# Design review: a nanobody against a Flavobacterium GLPGLI family protein

The surface this nanobody covers on its target, a GLPGLI family protein from Flavobacterium, is a run of β-strands and adjoining loops, where aromatic side chains lie among polar and charged ones. All structures and binding effects described here are computed, and would need confirming by experiment.

Target sequence: MYFIISILFSIFNLNSQSEEKTYFGRSHNYSAIYSYSVAEIHISSDSTMTRYDYRLPNKREWKNYKNYEAKKEVEIISKKGKYYSLINPVNHLENEMHCVKITDSRLTYYYKAPDGSFIKGFTFKRK

Starting nanobody: QLQLVESGGGLVQAGGSLRLSCTASGSTYDMGWFRQGPGKEREFVAYIFRSDGSTYYADSVKGRFTISRDNAKNTLYLQMNSLKSEDTAVYYCAARGLVDGSFILVWGKGTRVTVSS

Predicted starting complex, target first:
């Protein structure tokens, strides 16, 4: 009884985590050591954005990016109209530079201009 | 108190090159270049993320412009090659800085680039 309940709970938690949406992007860095980057952005349906930045020695390795070291950054997201605010999970402060617009197919960074308008930035595509 | 000062703008002939600099007065995180052409809205040019130094470009400048930074000098660069008349704009540096445990957004005052035919 208890062991069966534990197994079902684990299966349920795995399935809940499978509702994650993943967005993909890549870019040239012009770094002396790491000339190419691949980024994965994972959106949890319940409130988090996790960005994995993979640093690659060159563009030819981009399909093998998961073999390389990644840096991870986690942010809390909160929808405000058509944008999501990004909130630091440690100090709970809102990112005053970026917000994101998230659709099923795309995730786009937006930047706050001094006049209060939003400047469209780079777009990541659904993986 | 974080301040950003752009330099390197000027008049250049089409096909020419310019290098813009942006010096920060303190520690910065993510940094980027933006521009505003005559009668146009401010637009994204290039951005560099602090976490790994990855860079991203607007399609209109990809392959012609290169963003880079020198952390020892607290300076962001934009190398602009193969300049076109549509690159005429005021170029702005922007950065996210950490001041007293808080992230703040800072914009520079801009540097003018004019590309003549």
């Amino acid at each position: 009884m208890y062991f069966i309940i534990s197994i079902l709970f684990s299966i349920f938690n795995l399935n809940s985590q499978s509702e994650e949406k993943t967005y993909f992007g890549r870019s040239h860095n012009y770094s002396a050591i790491y000339s190419y980057s691949v980024a994965e952005i994972h959106i949890s349906s319940d409130s988090t954005m996790t960005r994995y930045d993979y640093r690659l020695p060159n563009k030819r390795e981009w399909k093998n990016y998961k073999n390389y070291e990644a840096k991870k950054e986690v942010e809390i997201i909160s929808k405000k109209g058509k944008y999501y605010s990004l909130i630091n999970p440690v100090n709970h402060l809102e990112n005053e530079m970026h917000c994101v617009k998230i659709t099923d197919s795309r995730l786009t960074y937006y930047y706050k201009a001094p006049d209060g308008s939003f400047i469209k930035g780079f777009t990541f595509k659904r993986k | 108190q974080l301040q950003l000062v752009e330099s390197g703008g000027g008049l250049v002939q089409a096909g020419g090159s310019l290098r813009l600099s942006c010096t920060a007065s303190g520690s910065t995180y993510d940094m980027g270049w933006f521009r505003q052409g005559p009668g146009k809205e401010r637009e994204f040019v290039a951005y560099i993320f602090r976490s790994d130094g990855s860079t991203y470009y607007a399609d209109s400048v990809k392959g012609r412009f290169t963003i880079s930074r020198d952390n020892a000098k607290n300076t962001l660069y934009l190398q602009m090659n193969s300049l076109k008349s549509e690159d005429t704009a005021v170029y702005y540096c922007a950065a996210r800085g950490l001041v007293d445990g808080s992230f703040i957004l800072v914009w520079g005052k801009g540097t003018r680039v004019t590309v003549s035919s």

Numbering is sequential along each chain and follows no antibody scheme. In the starting model, binder framework residues Phe34 and Phe44 rest on target Tyr111. The binder's CDR2 region lies across the strands, and its CDR3 meets the stretch around target Met97. Each candidate is made from the best design so far, the incumbent, and compared with it. All mutations are in the binder.

1. With Phe49Tyr, the binder may well bind the target less avidly. Phe49, in CDR2, lies against target Arg51 and Tyr109, whereas the tyrosine keeps only the Arg51 contact. In this version of the loop, accommodating the added hydroxyl may draw the ring away from Tyr109. The starting design remains the incumbent.

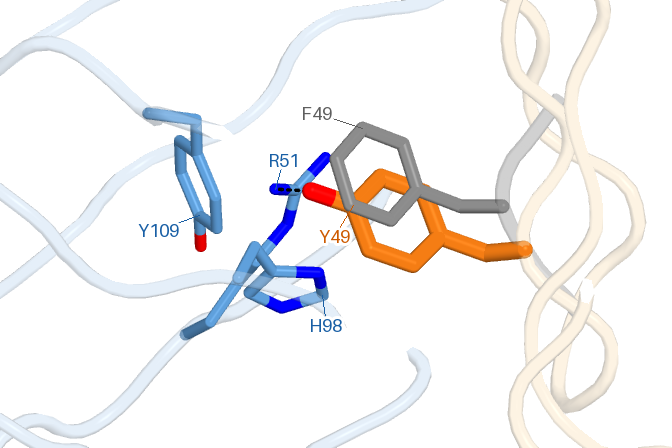
Phe49Tyr with target Arg51, His98 and Tyr109, showing the old side chain in gray, the new one in orange and target residues in blue. Only one of the repeated predictions is pictured each time, with dashes for its possible hydrogen bonds; the text follows the consensus of the predictions, so the two can differ.

2. Between the incumbent and the Ala95Asn/Arg96Lys/Ser102Trp/Leu105Ile candidate, the better predicted binder is the incumbent, by far. In its CDR3, Arg96 rests on target Asn95 and Met97, and Leu105 on target Glu96, Met97 and Lys112. Binder Ala95 and Ser102 only graze target Met97 and Leu93, respectively. The candidate cannot be placed reliably on the target. Larger side chains may crowd this patch, but no single mutation can be blamed.

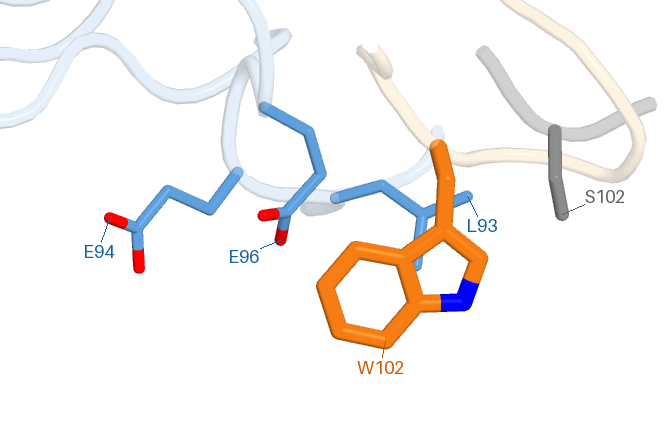
Ser102Trp, overlaid on the earlier design's pose, with target Leu93, Glu94 and Glu96.

3. According to the prediction, Phe49Tyr/Arg50Trp/Leu98Gln/Leu105Val makes the binder better at holding the target. Tyr49 now keeps both target Arg51 and Tyr109, reaches Asp53 and hydrogen-bonds to Glu73. Binder Arg50 has no lasting contact, but the broad ring of Trp50 lies against target Lys71 and Glu73. Binder position 98 stays out of contact, and the shorter Val105 keeps target Glu96 and Met97 while giving up Lys112. Elsewhere, binder Ser54 gains a hydrogen bond to target Ser37, and binder Arg42 and Trp107 lose some contacts. Since Phe49Tyr alone fares worse, the gain presumably depends on its companions. All four mutations are carried forward.

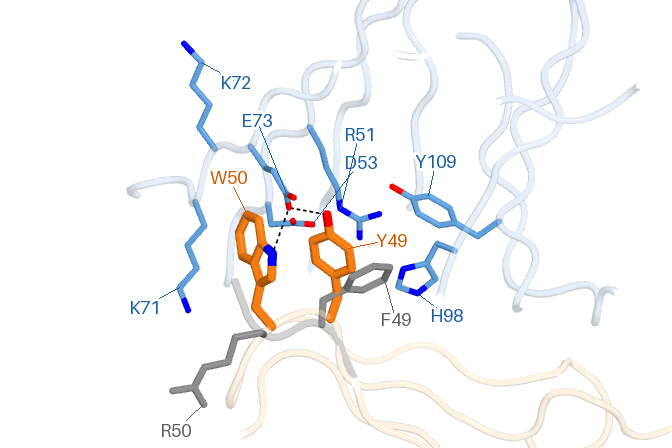
Phe49Tyr and Arg50Trp with target Arg51, Asp53, Lys71, Glu73 and Tyr109.

4. With Tyr49Arg/Ser51Asp/Gly97Leu/Ser102Thr, binding is expected to be weaker. Arg49 forms salt bridges with target Asp53 and Glu73, but leaves Tyr109 and sits near the like charge of Arg51. Binder Asp51, replacing an unengaged serine, likewise meets attraction from target Lys71 and repulsion from Glu73. Binder Leu97 finds no steady partner, while Thr102 reaches target Leu93. Binder Trp50 loses its packing on target Lys71 and Glu73. The new ion pairs apparently do not repay the combined costs, and the incumbent stays.

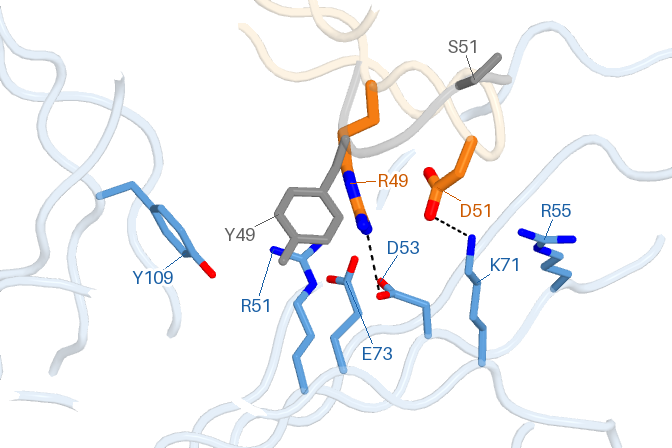
Tyr49Arg and Ser51Asp with target Arg51, Asp53, Arg55, Lys71, Glu73 and Tyr109.

5. Of the incumbent and the Asp30Ile/Tyr47Phe/Tyr49Asn/Thr55Val candidate, the incumbent is computed to bind far better. Binder Tyr47 hydrogen-bonds to target His98, Tyr49 to target Glu73, and Thr55 to the target segment from Ser27 to Asn29, while binder Asp30 only brushes His98. The candidate has no dependable bound model. Removing three hydroxyls and an aromatic ring together plausibly explains this, though their shares cannot be separated.

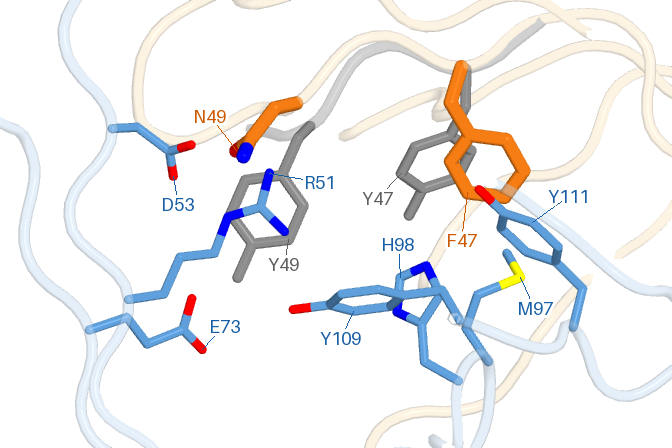
Tyr49Asn and Tyr47Phe, overlaid on the earlier design's pose, with target Arg51, Glu73, His98, Tyr109 and Tyr111.

6. Tyr49Arg alone is predicted to leave the binder no better or worse at holding the target. The arginine again trades contact with target Tyr109 for salt bridges to Asp53 and Glu73, beside the positive Arg51. Binder Trp50 loses its packing on target Lys71 and Glu73, which instead hydrogen-bond to binder Ser51. Gains and losses appear to cancel, and Tyr49 is retained.

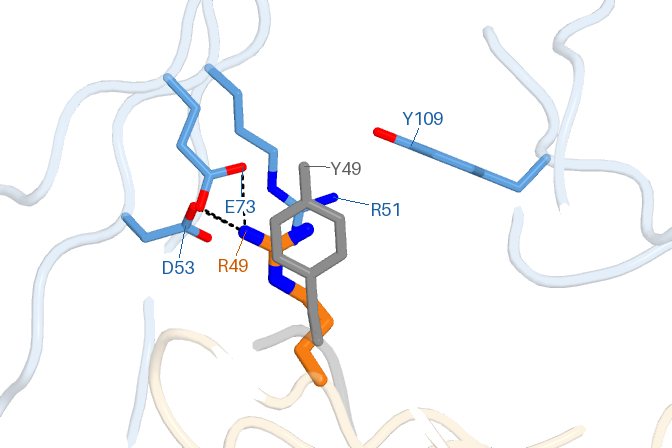
Tyr49Arg with target Arg51, Asp53, Glu73 and Tyr109.

7. With Ser51Asp, the modelled binder holds the target more avidly. The serine has no steady contact, the aspartate only skims target Lys71, and binder Asp52 loses a backbone hydrogen bond to target Arg55, so direct contacts do not explain the gain. A negative charge near the lysine may help, although it is not enough amid the other mutations of candidate 4. Asp51 joins the incumbent.

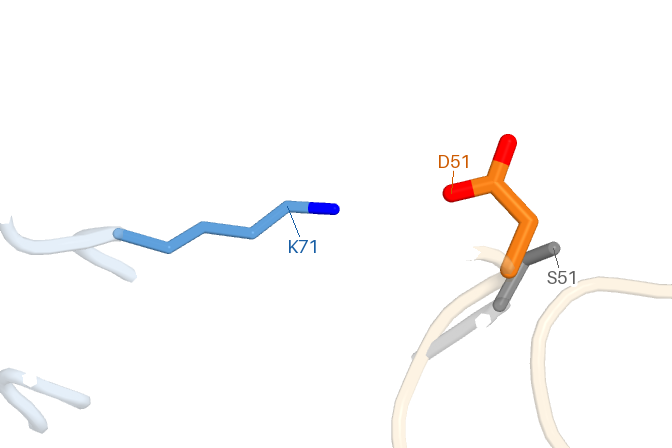
Ser51Asp with target Lys71.

8. Set against the Tyr47Leu/Ser54Tyr/Tyr56Arg/Phe103Thr candidate, the incumbent is much the stronger predicted binder. Its Tyr47 engages target His98 and Tyr111, and its Ser54 hydrogen-bonds to target Asp53. Its Tyr56 lies on target Ser27, Phe122 and Phe124 and hydrogen-bonds to Arg51, while its Phe103 hardly meets the target. No trustworthy complex emerges for the candidate. Lost aromatic packing and a new positive charge near target Arg51 are both possible causes.

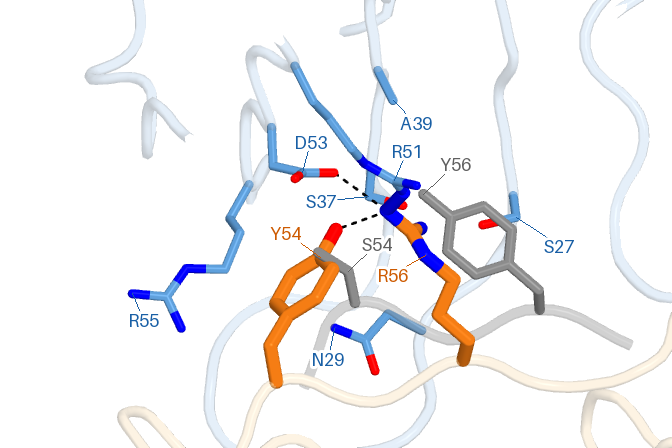
Tyr56Arg and Ser54Tyr with target Ser27, Asn29, Ser37, Arg51 and Asp53.

9. According to the prediction, Arg96His makes the binder far worse at holding the target. In the incumbent, Arg96 has only glancing contact with target Glu73, Asn95 and Met97, yet the histidine candidate finds no convincing placement. Such light contacts do not account for the loss. Arginine's reach or charge may matter near the target's acidic residues, and it stays.

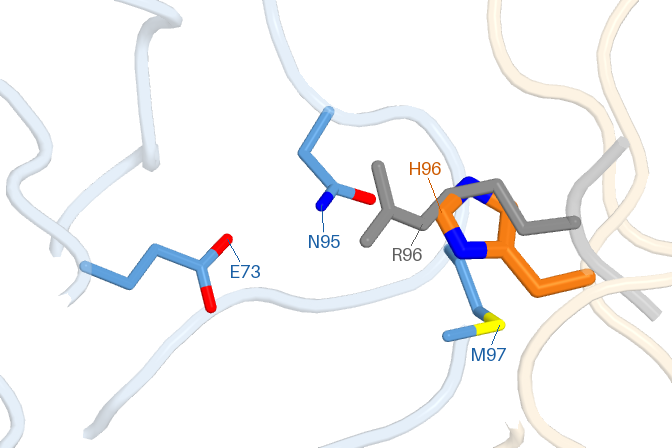
Arg96His with target Glu73, Asn95 and Met97.

10. With Tyr56Phe, the binder is expected to bind far less avidly, and its position on the target becomes uncertain. Phenylalanine keeps the ring that rests on target Ser27, Phe122 and Phe124, but lacks the hydroxyl for a hydrogen bond to target Arg51. As nothing else changes, that bond is probably important. The incumbent keeps Tyr56.

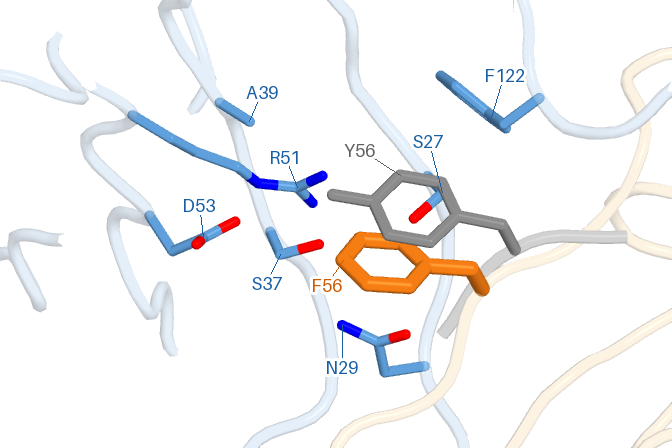
Tyr56Phe with target Ser27, Ser37, Ala39, Arg51 and Phe122.

11. Between the incumbent and Tyr29Phe/Asp30Asn/Gly53Ile/Thr55Asn, predicted binding favors the incumbent by a wide margin. Binder positions 29 and 30 have little or no contact in either. Binder Asn55 keeps the backbone hydrogen bonds but loses threonine's side-chain bond to target Asn29. Binder Ile53 settles on target Asp53, Arg55 and Lys71, while binder Trp50 loses target Asp53, Lys71 and Glu73, suggesting that the two compete for one patch. A new salt bridge from binder Arg96 to target Glu96 does not compensate.

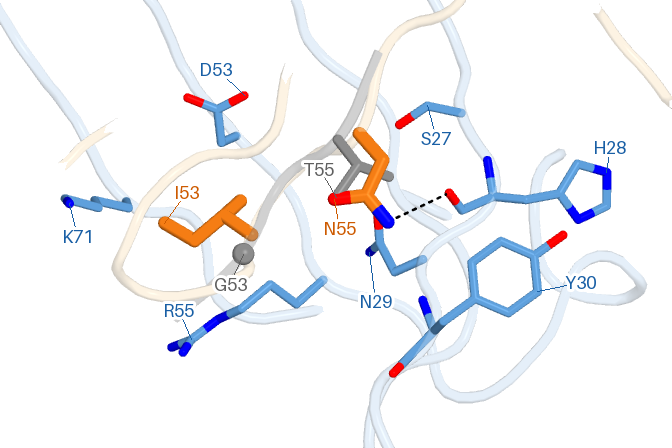
Thr55Asn and Gly53Ile with target Ser27, His28, Asn29, Asp53, Arg55 and Lys71.

12. Gly97Phe is computed to improve the binder's hold on the target. Neither residue makes steady contact at this CDR3 position, but binder Arg96 now rests on target Met97, and binder Gly101 gains a backbone hydrogen bond to target Asn91. The benefit seems indirect: replacing a flexible glycine may favor a loop shape that suits its neighbors. Phe97 is carried forward.

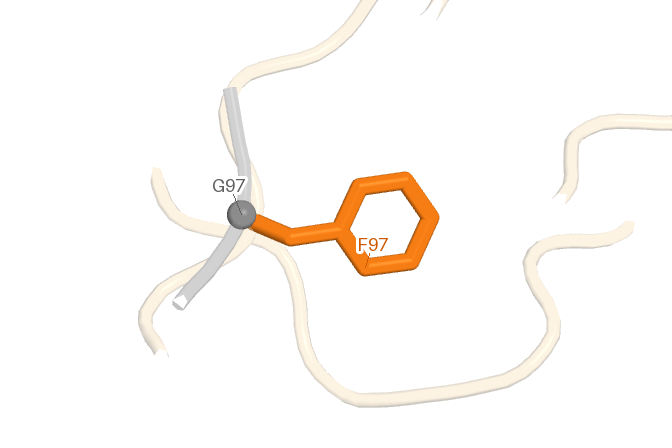
Gly97Phe, with no target residue near enough to draw.

13. With Arg96Leu, the binder may well bind the target far less avidly. Leucine lies against target Met97 as arginine does, and binder Tyr47 also gains contact there, so packing does not explain the drop. Together with Arg96His, this suggests a role for arginine's charge or long polar side chain. The incumbent stands.

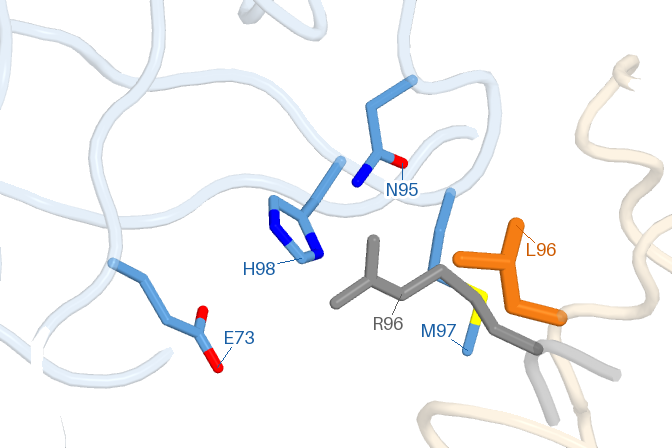
Arg96Leu with target Glu73, Asn95, Met97 and His98.

14. Of the incumbent and the Tyr49Arg/Trp50Arg/Asp51Ser/Arg96Leu candidate, the far better binder in the model is the incumbent. Arg49 pairs with target Asp53 and Glu73 beside the repelling Arg51, and gives up His98 and Tyr109. Binder Arg50 loses all of tryptophan's packing, though Ser51 hydrogen-bonds to target Lys71 and Glu73. Binder Leu96 still meets target Met97. Arg96Leu is very costly alone, so the other mutations' share is unclear.

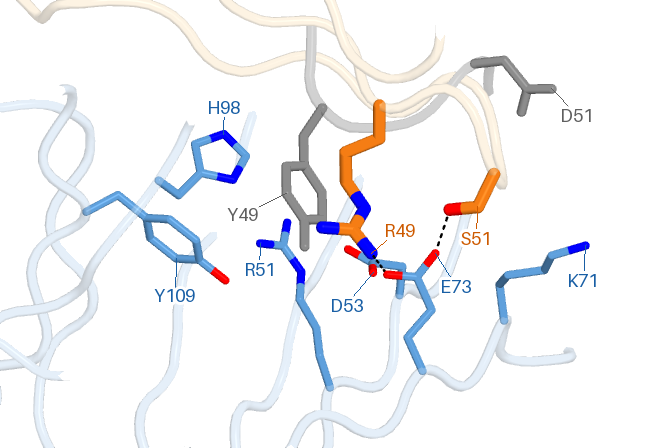
Tyr49Arg and Asp51Ser with target Arg51, Asp53, Lys71, Glu73, His98 and Tyr109.

15. According to the prediction, Tyr56Met greatly weakens the binder's hold, leaving no reliable bound arrangement. Methionine is hydrophobic, but offers neither a flat ring for target Phe122 and Phe124 nor a hydroxyl for target Arg51. As with Tyr56Phe, hydrophobicity alone seems insufficient, and the tyrosine stays.

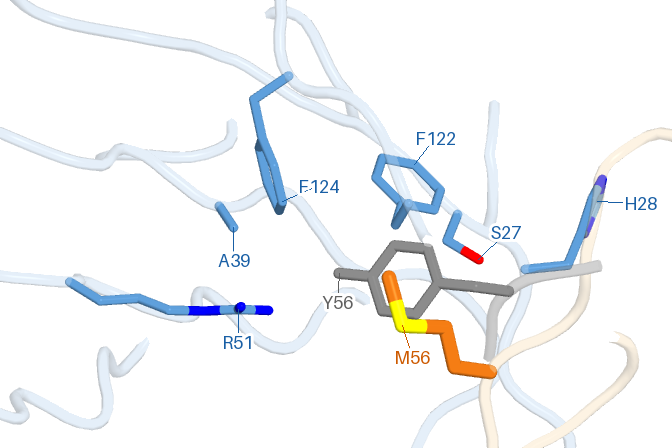
Tyr56Met with target Ser27, His28, Ala39, Arg51, Phe122 and Phe124.

16. With Tyr47Met, binding is expected to be far weaker. Tyr47 lies against target His98 and Tyr111 and hydrogen-bonds to the histidine. Methionine keeps target Tyr111 but exchanges His98 for Met97. Binder Ser54 and Gly101 also lose their hydrogen bonds to target Ser37 and Asn91, and new CDR3 contacts with target Glu96 do not make up the difference. The tyrosine may help seat the whole binder, and it is retained.

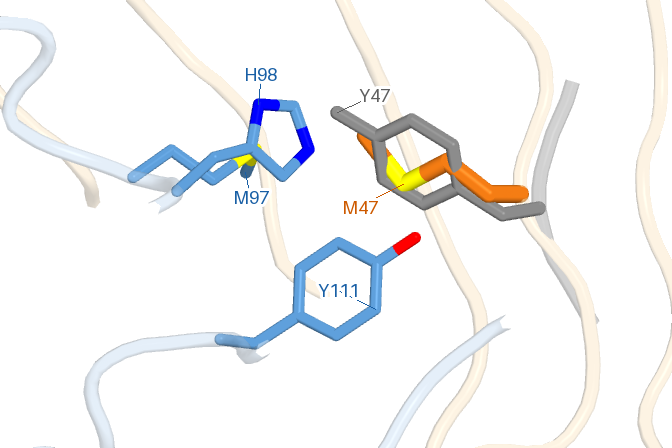
Tyr47Met with target Met97, His98 and Tyr111.

The best design overall is candidate 12, which carries Phe49Tyr/Arg50Trp/Ser51Asp/Gly97Phe/Leu98Gln/Leu105Val. It is predicted to bind far better than the starting nanobody, with a confidently modelled interface.

Final nanobody: QLQLVESGGGLVQAGGSLRLSCTASGSTYDMGWFRQGPGKEREFVAYIYWDDGSTYYADSVKGRFTISRDNAKNTLYLQMNSLKSEDTAVYYCAARFQVDGSFIVVWGKGTRVTVSS

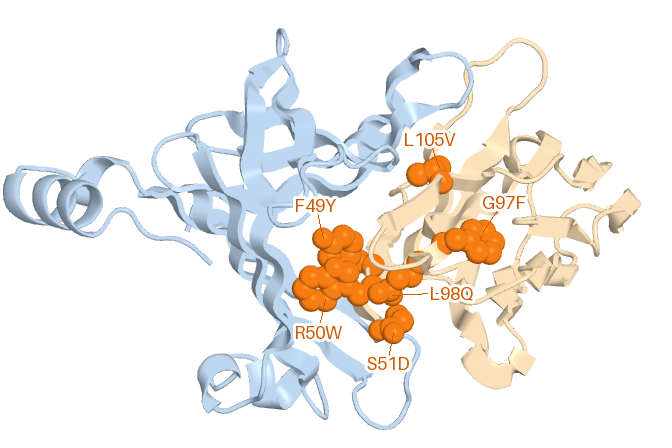
The final complex, with the target in pale blue, the binder in pale orange and side chains that differ from the start as orange spheres.

On this target, the predictions favor tyrosine at binder positions 47 and 56, each combining ring packing with a hydrogen bond, to target His98 and Arg51 respectively. They also favor arginine at binder position 96, despite its modest contacts. Around these, binder Phe34 and Phe44 cover target Tyr111, and binder Gly53, Ser54 and Thr55 hydrogen-bond along target His28 to Tyr30.

The favored CDR2 has Trp50 over target Asp53, Lys71 and Glu73, although its contribution is never isolated, and an aspartate at position 51. Binder position 49 depends on context, with tyrosine and arginine faring alike beside Trp50. In CDR3, phenylalanine is preferred to glycine at position 97. The predictions argue against purely hydrophobic replacements at binder positions 47, 56 and 96, against counting on salt bridges that sit beside like charges, and, more tentatively, against bulk at position 53.